Client: My target is PTS lactose/cellobiose transporter subunit IIA from Gammaproteobacteria: MDISLEDIVTELVVNGGFAKSKSIMAIQCAKKGLFSDADACIKEANEALLKAHQFQTHLLHEEANGNHVSNVSLVIVHGQDHLMNAITSRDLAIEMIDMYKLIHSK

The starting antibody Fv is: VH: QVQLQESGPGLVKPSQTLSLTCTVSGYSKTSVQFWNWIRQHPGKGLEWIGYILYSGSTAYNPSLKSRVTISRDTSKNQFSLKLSSVTAADTAVYYCARLQVADDYWGQGTLVTVSS VL: DVVMTQSPLSLPVTLGQPASISCRSSQSLVTPNGFILVEWFQQRPGQSPRLLIYGASERDSGVPDRFSGSGSGTDFTLKISRVEAEDVGVYYCYQAARPPPTFGQGTKLEIK

Computed backbone of the complex, before any changes:
């Protein structure tokens, strides 16, 4: 098992988890009408998701250099599941913030 | 705050190996970091040379890959560039940098001249 | 390799006027997940590059709001709404989405 691959997958899980947590916090802020705080949480979620993607791009560097990562494919799939869940959570949070803005504007 | 400082000889003779070290401070060791070398030829733009992760994993510019080695010494918070078989075309300002999305820091740069 | 092509390469601007810099990639930089690993750097005369914009459109901390970024796919733009004397320098777009990472040629912004 390549230690650097485990570190990369760990970063996918950690950054995905952080982004999901901030997306949920953004919804909670928007529910209270705290839209500046909600937007700040979404910005933090976006930064974490971009960092996670940068680690995925490193795996593409390994493949482009002929270093295939097939021996850890299940671990990589698990990291991707966390990342995809976090993306969905962020996208839904953005829509829910928009709904709360409409609710509070009446 | 992350700080990076390049060090090494400013003059290298053709066919020799250019060797530079970057000393890093002010960062947390709890996350994986992308430690880069970039160069800028006189009056020209930026060229990415390669990076190393804290784990030792590397990626290199394909145009330089046959001549480039990036390594790190975690006990000294340093990472290093070696570029072999240099020519006058390798004269440039060399930067070390942490190019981490949203969190980029550059060293001051050091001029390396390749001349006999 | 992804070629990042900037236009214009030289940009003389009158103080207080807007400036716009285009960066075009030779391949789409939109991933299936919608992430855009495109950044803009500013290099003032005699200084190291500094991050202005990440994720194509997000300002880095401490960057004045007169700087904005936009774009997706192959077309990315950096705009300065009102150019100030301190904005003189060279601006680089940068992609980290498709190996190897590459920079644009740079756009030199000058006050005329």
């Amino acid at each position: 098992m390549d230690i650097s691959l485990e570190d990369i997958v760990t970063e996918l899980v950690v950054n995905g988890g952080f982004a999901k947590s901030k997306s949920i916090m953004a919804i909670q802020c928007a529910k209270k009408g705290l839209f500046s705080d909600a937007d700040a949480c979404i910005k933090e979620a976006n930064e974490a998701l971009l960092k996670a993607h940068q680690f995925q791009t490193h795996l593409l560097h390994e493949e482009a250099n002929g270093n295939h990562v097939s021996n850890v494919s299940l671990v990589i799939v698990h990291g991707q599941d966390h990342l995809m869940n976090a993306i969905t959570s962020r996208d839904l949070a953005i829509e829910m913030i928009d709904m709360y803005k409409l609710i509070h504007s009446k | 705050q992350v700080q990076l400082q390049e060090s090494g000889p400013g003059l290298v003779k053709p066919s020799q190996t250019l060797s530079l070290t970057c000393t890093v401070s002010g960062y947390s060791k709890t996350s994986v970091q992308f430690w880069n070398w970039i160069r800028q030829h006189p009056g020209k733009g930026l060229e990415w040379i390669g990076y190393i992760l804290y784990s030792g994993s590397t990626a290199y510019n394909p145009s330089l890959k046959s001549r480039v080695t990036i390594s790190r010494d975690t006990s000294k918070n340093q990472f290093s560039l070696k570029l072999s078989s240099v020519t006058a075309a390798d004269t440039a300002v060399y930067y070390c940098a942490r190019l981490q999305v949203a969190d980029d820091y550059w060293g001051q740069g050091t001029l390396v001249t390749v001349s006999s | 390799d992804v070629v990042m092509t900037q236009s214009p390469l030289s940009l003389p601007v009158t103080l207080g006027q807007p400036a716009s810099i285009s960066c075009r990639s030779s391949q789409s930089l939109v991933t299936p997940n919608g992430f855009i690993l495109v950044e803009w750097f500013q290099q003032r005369p005699g200084q190291s590059p500094r991050l202005l914009i990440y994720g194509a459109s997000e300002r880095d901390s401490g960057v004045p709001d007169r700087f904005s970024g936009s774009g997706s796919g192959t077309d990315f733009t950096l705009k300065i709404s009102r150019v100030e004397a301190e904005d003189v320098g060279v601006y680089y777009c940068y992609q980290a989405a498709r190996p190897p990472p590459t920079f644009g040629q740079g756009t030199k912004l000058e006050i005329k």

How does it sit?

Consultant: It lies across a helical face. The heavy chain covers target Asp7, Glu11 and Gln54 to Glu62, and the light chain spans Lys43 to His61 and reaches Ile87. Numbering is sequential along each chain, and residues not marked heavy or light are the target's. All structures and binding effects here are model predictions, and experiments might disagree.

Client: What about heavy Q100N with light P99Y?

Consultant: Heavy Gln100 grazes Gln54 and Phe55, while light Pro99, in CDR-L3, rests on Thr57, Leu60 and His61. The pair is favored by the calculation and becomes the working design. Light Tyr99 covers Thr57, His58 and His61, plausibly because a flat ring suits histidines, though heavy Asn100, skimming Gln54, may contribute.

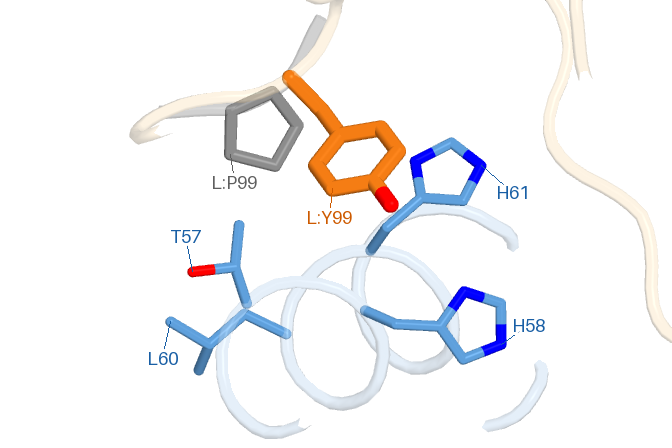
Light P99Y beside Thr57, His58 and His61, with the old side chain gray, the new one orange and target residues blue. Only one of the repeated predictions is pictured each time, with dashes for its possible hydrogen bonds; only those that persist from model to model count as bonds in the text.

Client: And heavy L53F with light Y99W?

Consultant: Heavy Leu53, in CDR-H2, leans on His58, and light Tyr99 has its three partners. This candidate is predicted to weaken binding. Heavy Phe53 adds Ile3 and Phe55, but light Trp99 keeps only His61. Polar links to Glu11 and Lys43 disappear, so the larger rings may shift the fit.

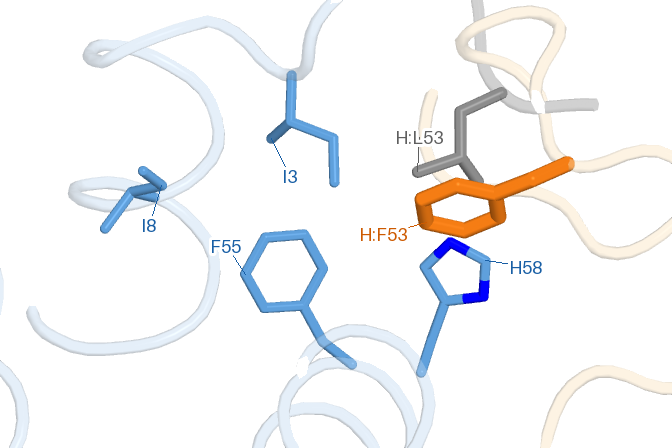
Heavy L53F near Ile3, Phe55 and His58.

Client: Heavy L53R with heavy Y60D?

Consultant: Heavy Leu53 touches His58, and heavy Tyr60 brushes His61. The changes are predicted to be tolerated, without gain, so the working design stays. Heavy Arg53 forms salt bridges with Asp7 and Glu11, while heavy Asp60 has no steady partner. Lost hydrogen bonds to Glu11 and His58 may offset the bridges.

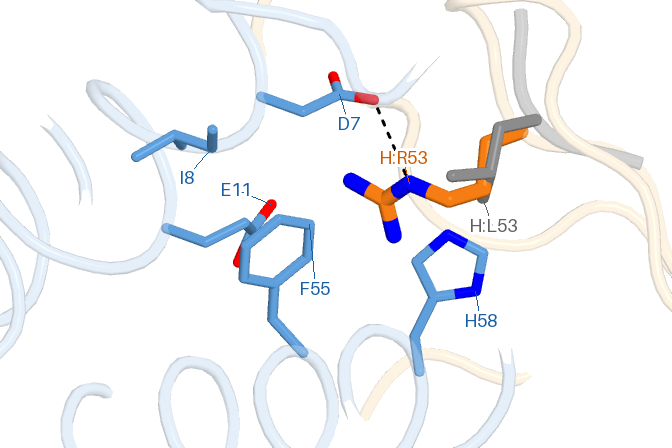
Heavy L53R near Asp7, Glu11 and His58.

Client: How do heavy A102K and light N33Y fare?

Consultant: Heavy Ala102 sits against Glu47, and light Asn33 against Ile87. Binding is about as likely as before, by the model, and neither is kept. Heavy Lys102 meets Glu47 without a salt bridge, and light Tyr33 adds Met84, apparently to little effect.

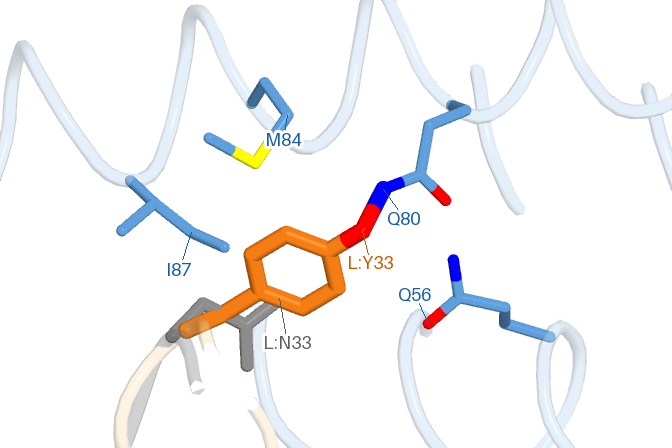
Light N33Y beside Met84 and Ile87.

Client: Heavy S57Y with heavy L99F?

Consultant: Heavy Ser57 hydrogen-bonds to His58 and Glu62, and the backbone of heavy Leu99 to Gln54. The calculation disfavors this pair. No reliable placement emerges, so contacts cannot explain why.

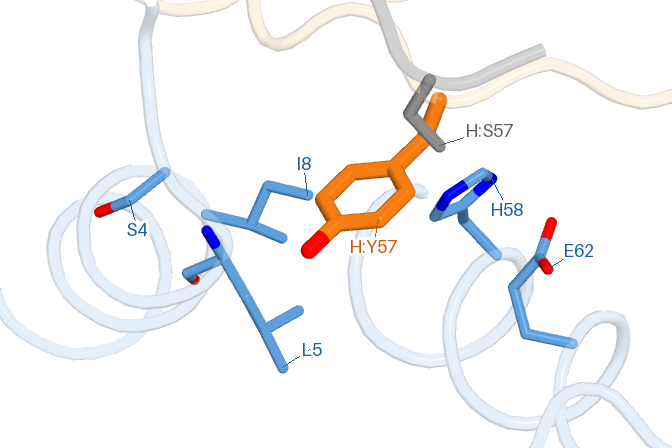
Heavy S57Y near His58 and Glu62.

Client: What of heavy S57F with light Y54F?

Consultant: Heavy Ser57 has those same bonds, while light Tyr54, in the framework, bonds to Glu47 and lies against Leu50. This is predicted to be severely damaging. The binding arrangement is again uncertain, although both changes remove a hydroxyl serving an acidic partner, a possible cost.

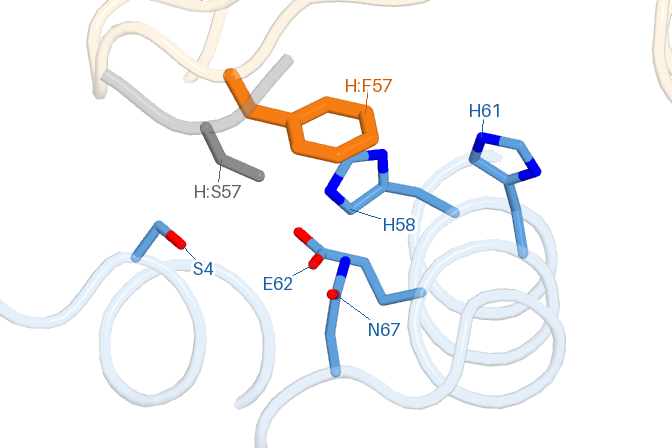
Heavy S57F near His58 and Glu62.

Client: And heavy S57R with light F35L?

Consultant: Heavy Ser57 bonds to His58 and Glu62; light Phe35, in CDR-L1, covers Leu49, Leu50, His53 and Ile87. Together the changes are predicted to strengthen binding, and both are carried forward. Heavy Arg57 forms a salt bridge with Glu62 and reaches Ile3 and Leu5, while light Leu35 keeps all the ring's partners. Charge pairing may help, but neither change is isolated.

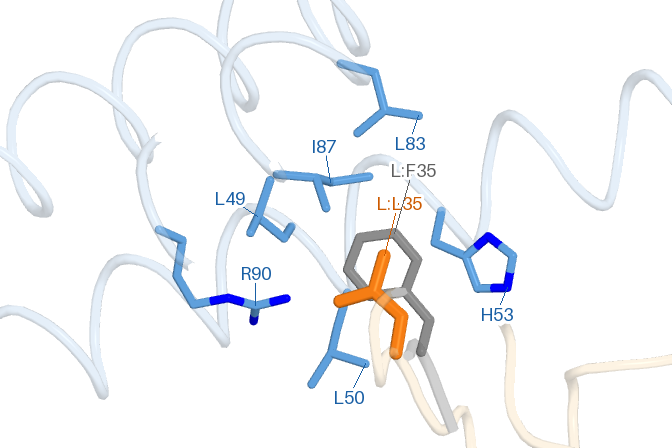
Light F35L among Leu49, Leu50, His53 and Ile87.

Client: Heavy F34D with light Y99T?

Consultant: Heavy Phe34, in CDR-H1, lies over Gln54, Phe55 and His58, next to the patch under light Tyr99. This candidate is less likely to bind, by the model. Heavy Asp34 hydrogen-bonds to Gln54 and His58, and light Thr99 to His61, but those bonds probably cannot replace two rings' worth of packing.

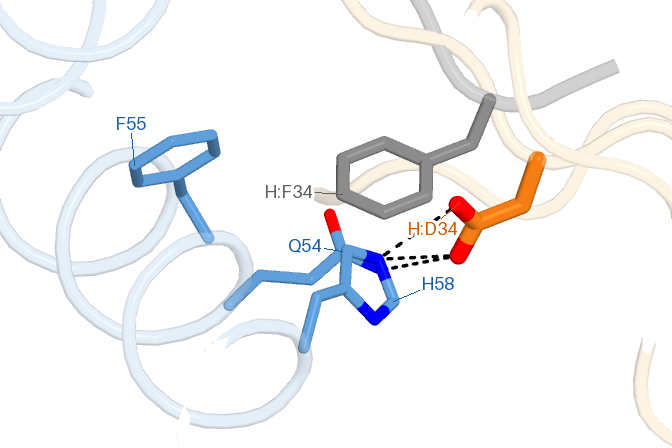
Heavy F34D beside Gln54, Phe55 and His58.

Client: Next, heavy A59P and heavy V101A?

Consultant: Heavy Ala59 contacts His61, and heavy Val101, in CDR-H3, contacts Leu50 and Lys51. The calculation is indifferent, so the working design stands. Heavy Pro59 meets His58 instead. Heavy Ala101 keeps both partners and bonds to Gln54 through its backbone, suggesting a small side chain suffices.

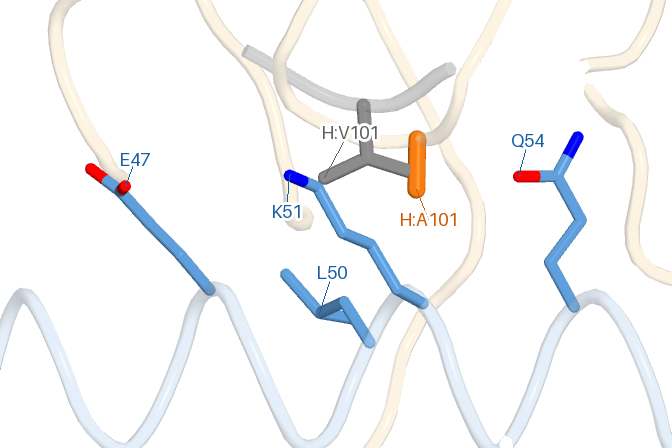
Heavy V101A near Leu50, Lys51 and Gln54.

Client: Heavy R57S with light Y99F?

Consultant: Heavy Arg57 spans Ile3, Leu5 and Glu62; light Tyr99 covers Thr57 and both histidines. The pair is predicted to be tolerated but is not adopted. Heavy Ser57 regains its bonds to His58 and Glu62, and light Phe99 holds only His61. Either polar residue seems workable at heavy 57, which cautions against crediting arginine alone earlier.

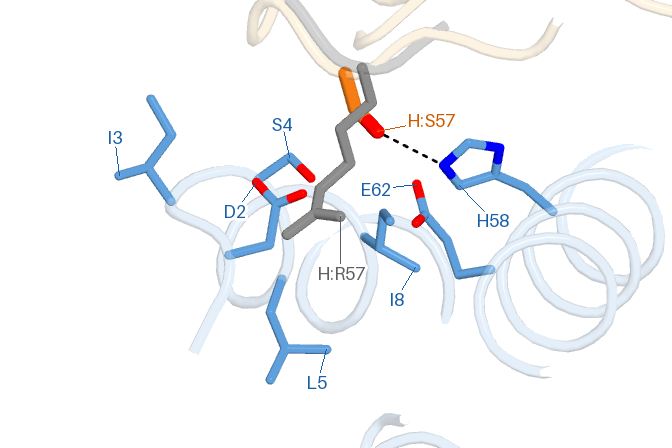
Heavy R57S near Ile3, Leu5, His58 and Glu62.

Client: What about heavy Y54S with light N33Q?

Consultant: Heavy Tyr54 has no lasting contact, while light Asn33 touches Ile87 and makes a backbone bond to Arg90. The changes are predicted to be advantageous and join the working design. Heavy Ser54 also lacks a partner, and light Gln33 keeps only Ile87, so the contacts leave this gain unexplained.

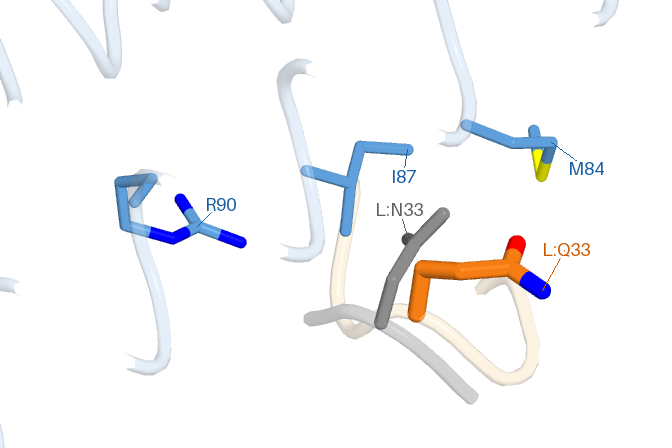
Light N33Q near Met84, Ile87 and Arg90.

Client: Heavy Y51T with heavy R57Y?

Consultant: Heavy Tyr51 packs against and hydrogen-bonds to His58; heavy Arg57 now engages Ser4, Leu5 and Glu62. Binding is predicted to weaken. Heavy Thr51 falls out of contact, and heavy Tyr57 rests on His58 and Glu62 without a salt bridge. Either loss of polar pairing could be responsible.

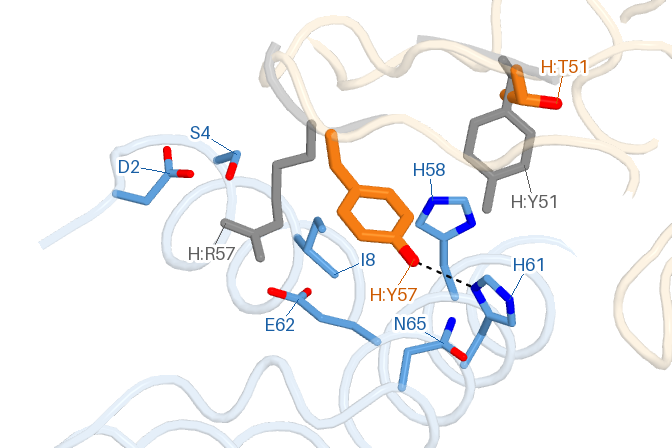
Heavy R57Y and heavy Y51T near Ser4, His58 and Glu62.

Client: And heavy S55V with light T31S?

Consultant: Heavy Ser55 hydrogen-bonds to Asp7, and light Thr31 sits on His53. The calculation favors this candidate, making it the working design. Heavy Val55 nestles against Ser4, Asp7 and Ile8, while light Ser31 only skims His53. Nonpolar packing on the target's first helix is a plausible reason, though the light change may share the credit.

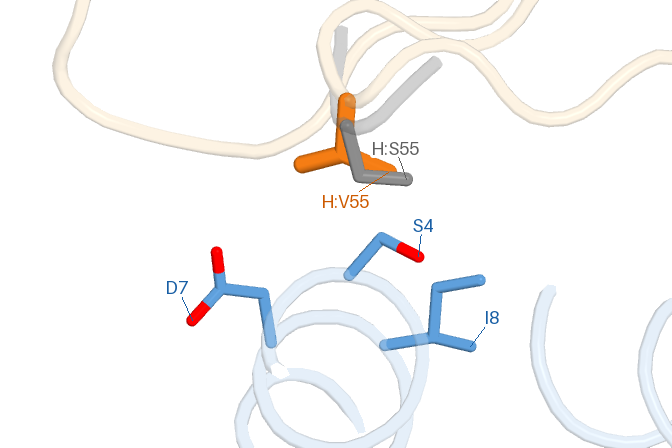
Heavy S55V against Ser4, Asp7 and Ile8.

Client: Heavy L53Q with light Y99F?

Consultant: Heavy Leu53 now touches Ile8 and His58, and light Tyr99 retains its three partners. By the model, binding becomes less likely. Heavy Gln53 bonds to His58 but gives up Ile8, as does heavy Val55, and light Phe99 meets only His61. Since that phenylalanine appears in a tolerated candidate, disrupted packing around Ile8 is the likelier cause.

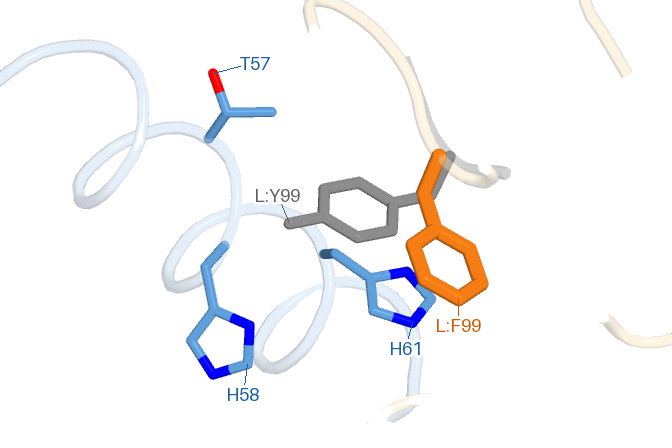
Light Y99F beside Thr57, His58 and His61.

Client: Light E58L with light Y99R?

Consultant: Light Glu58, in CDR-L2, forms a salt bridge with Lys43 and a hydrogen bond to Asn46; light Tyr99 covers Thr57, His58 and His61. This pair is strongly disfavored by the calculation. Light Leu58 merely brushes Leu50, and light Arg99 bonds to both histidines but leaves Thr57. Losing the charge pair and the ring probably outweighs the new bonds.

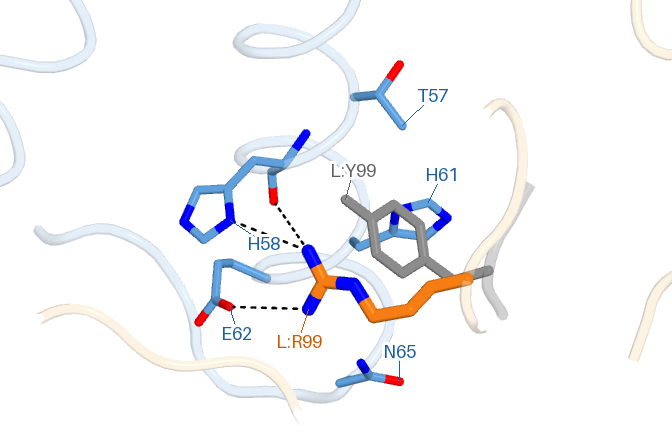
Light Y99R near Thr57, His58 and His61.

Client: How about heavy A59V with light R98K?

Consultant: Heavy Ala59 now only grazes His61, and light Arg98 has no steady partner. The changes are predicted to be neutral and are not kept. Heavy Val59 reaches His61, Glu62 and Asn65, with new bonds nearby to Asn65 and Asn67, and light Lys98 skims His61. Lost packing on Ile8 and Leu50 may cancel the gains.

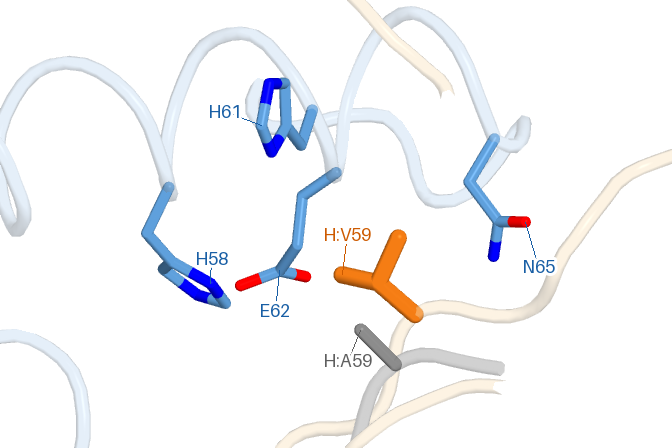
Heavy A59V near His61, Glu62 and Asn65.

Client: And heavy A59V with light V30L?

Consultant: Heavy Ala59 grazes His61, while light Val30 makes no regular contact. Predicted binding holds level, leaving the working design unchanged. Light Leu30 stays clear, and heavy Val59 gains the same partners, but light Leu37 loses Leu50 and Gln54, suggesting a similar trade.

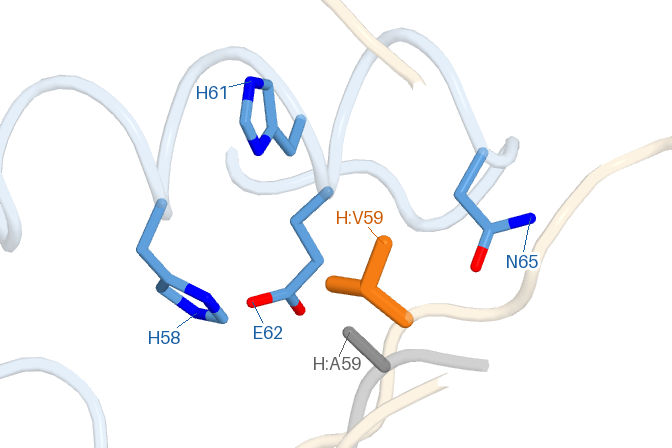
Heavy A59V beside His61, Glu62 and Asn65.

Client: Heavy A59T with light A97G?

Consultant: These alanines brush His61 and Thr57, respectively. The pair is predicted to be tolerated, with no advantage, and is set aside. Heavy Thr59 skims both histidines and light Gly97 skims Thr57, so both positions appear peripheral.

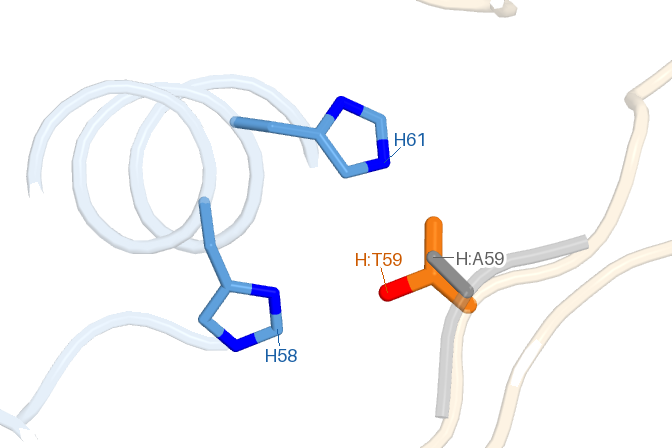
Heavy A59T near His58 and His61.

Client: Which design is best overall?

Consultant: The one carrying heavy Y54S, S55V, S57R and Q100N with light T31S, N33Q, F35L and P99Y. It has a confidently modelled interface and is far more likely to bind than the start, by the model.

Its sequence is: VH: QVQLQESGPGLVKPSQTLSLTCTVSGYSKTSVQFWNWIRQHPGKGLEWIGYILSVGRTAYNPSLKSRVTISRDTSKNQFSLKLSSVTAADTAVYYCARLNVADDYWGQGTLVTVSS VL: DVVMTQSPLSLPVTLGQPASISCRSSQSLVSPQGLILVEWFQQRPGQSPRLLIYGASERDSGVPDRFSGSGSGTDFTLKISRVEAEDVGVYYCYQAARYPPTFGQGTKLEIK

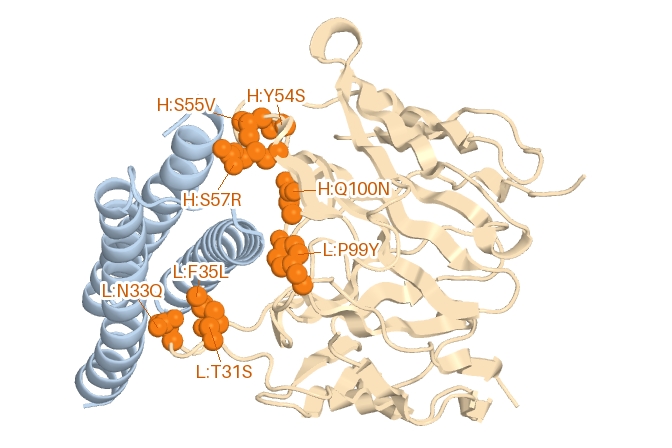
The final complex, target pale blue and binder pale orange, with side chains that differ from the start as orange spheres.

Client: So what does this target want?

Consultant: The predictions favor rings around Gln54 to His61, supplied by heavy Phe34, heavy Tyr51 and light Tyr99. They favor aliphatic side chains at heavy 53 and 55 against Ile8, and at light 35 and 37 around Leu50. Polar partners complete the interface: arginine or serine at heavy 57 for Glu62, light Tyr54 for Glu47, and light Glu58 for Lys43.

They argue against aromatics at heavy 57, stripping those polar partners, and trading central packing for hydrogen bonds, while heavy 59 is permissive. Because the changes come in pairs, each single-position preference remains an inference.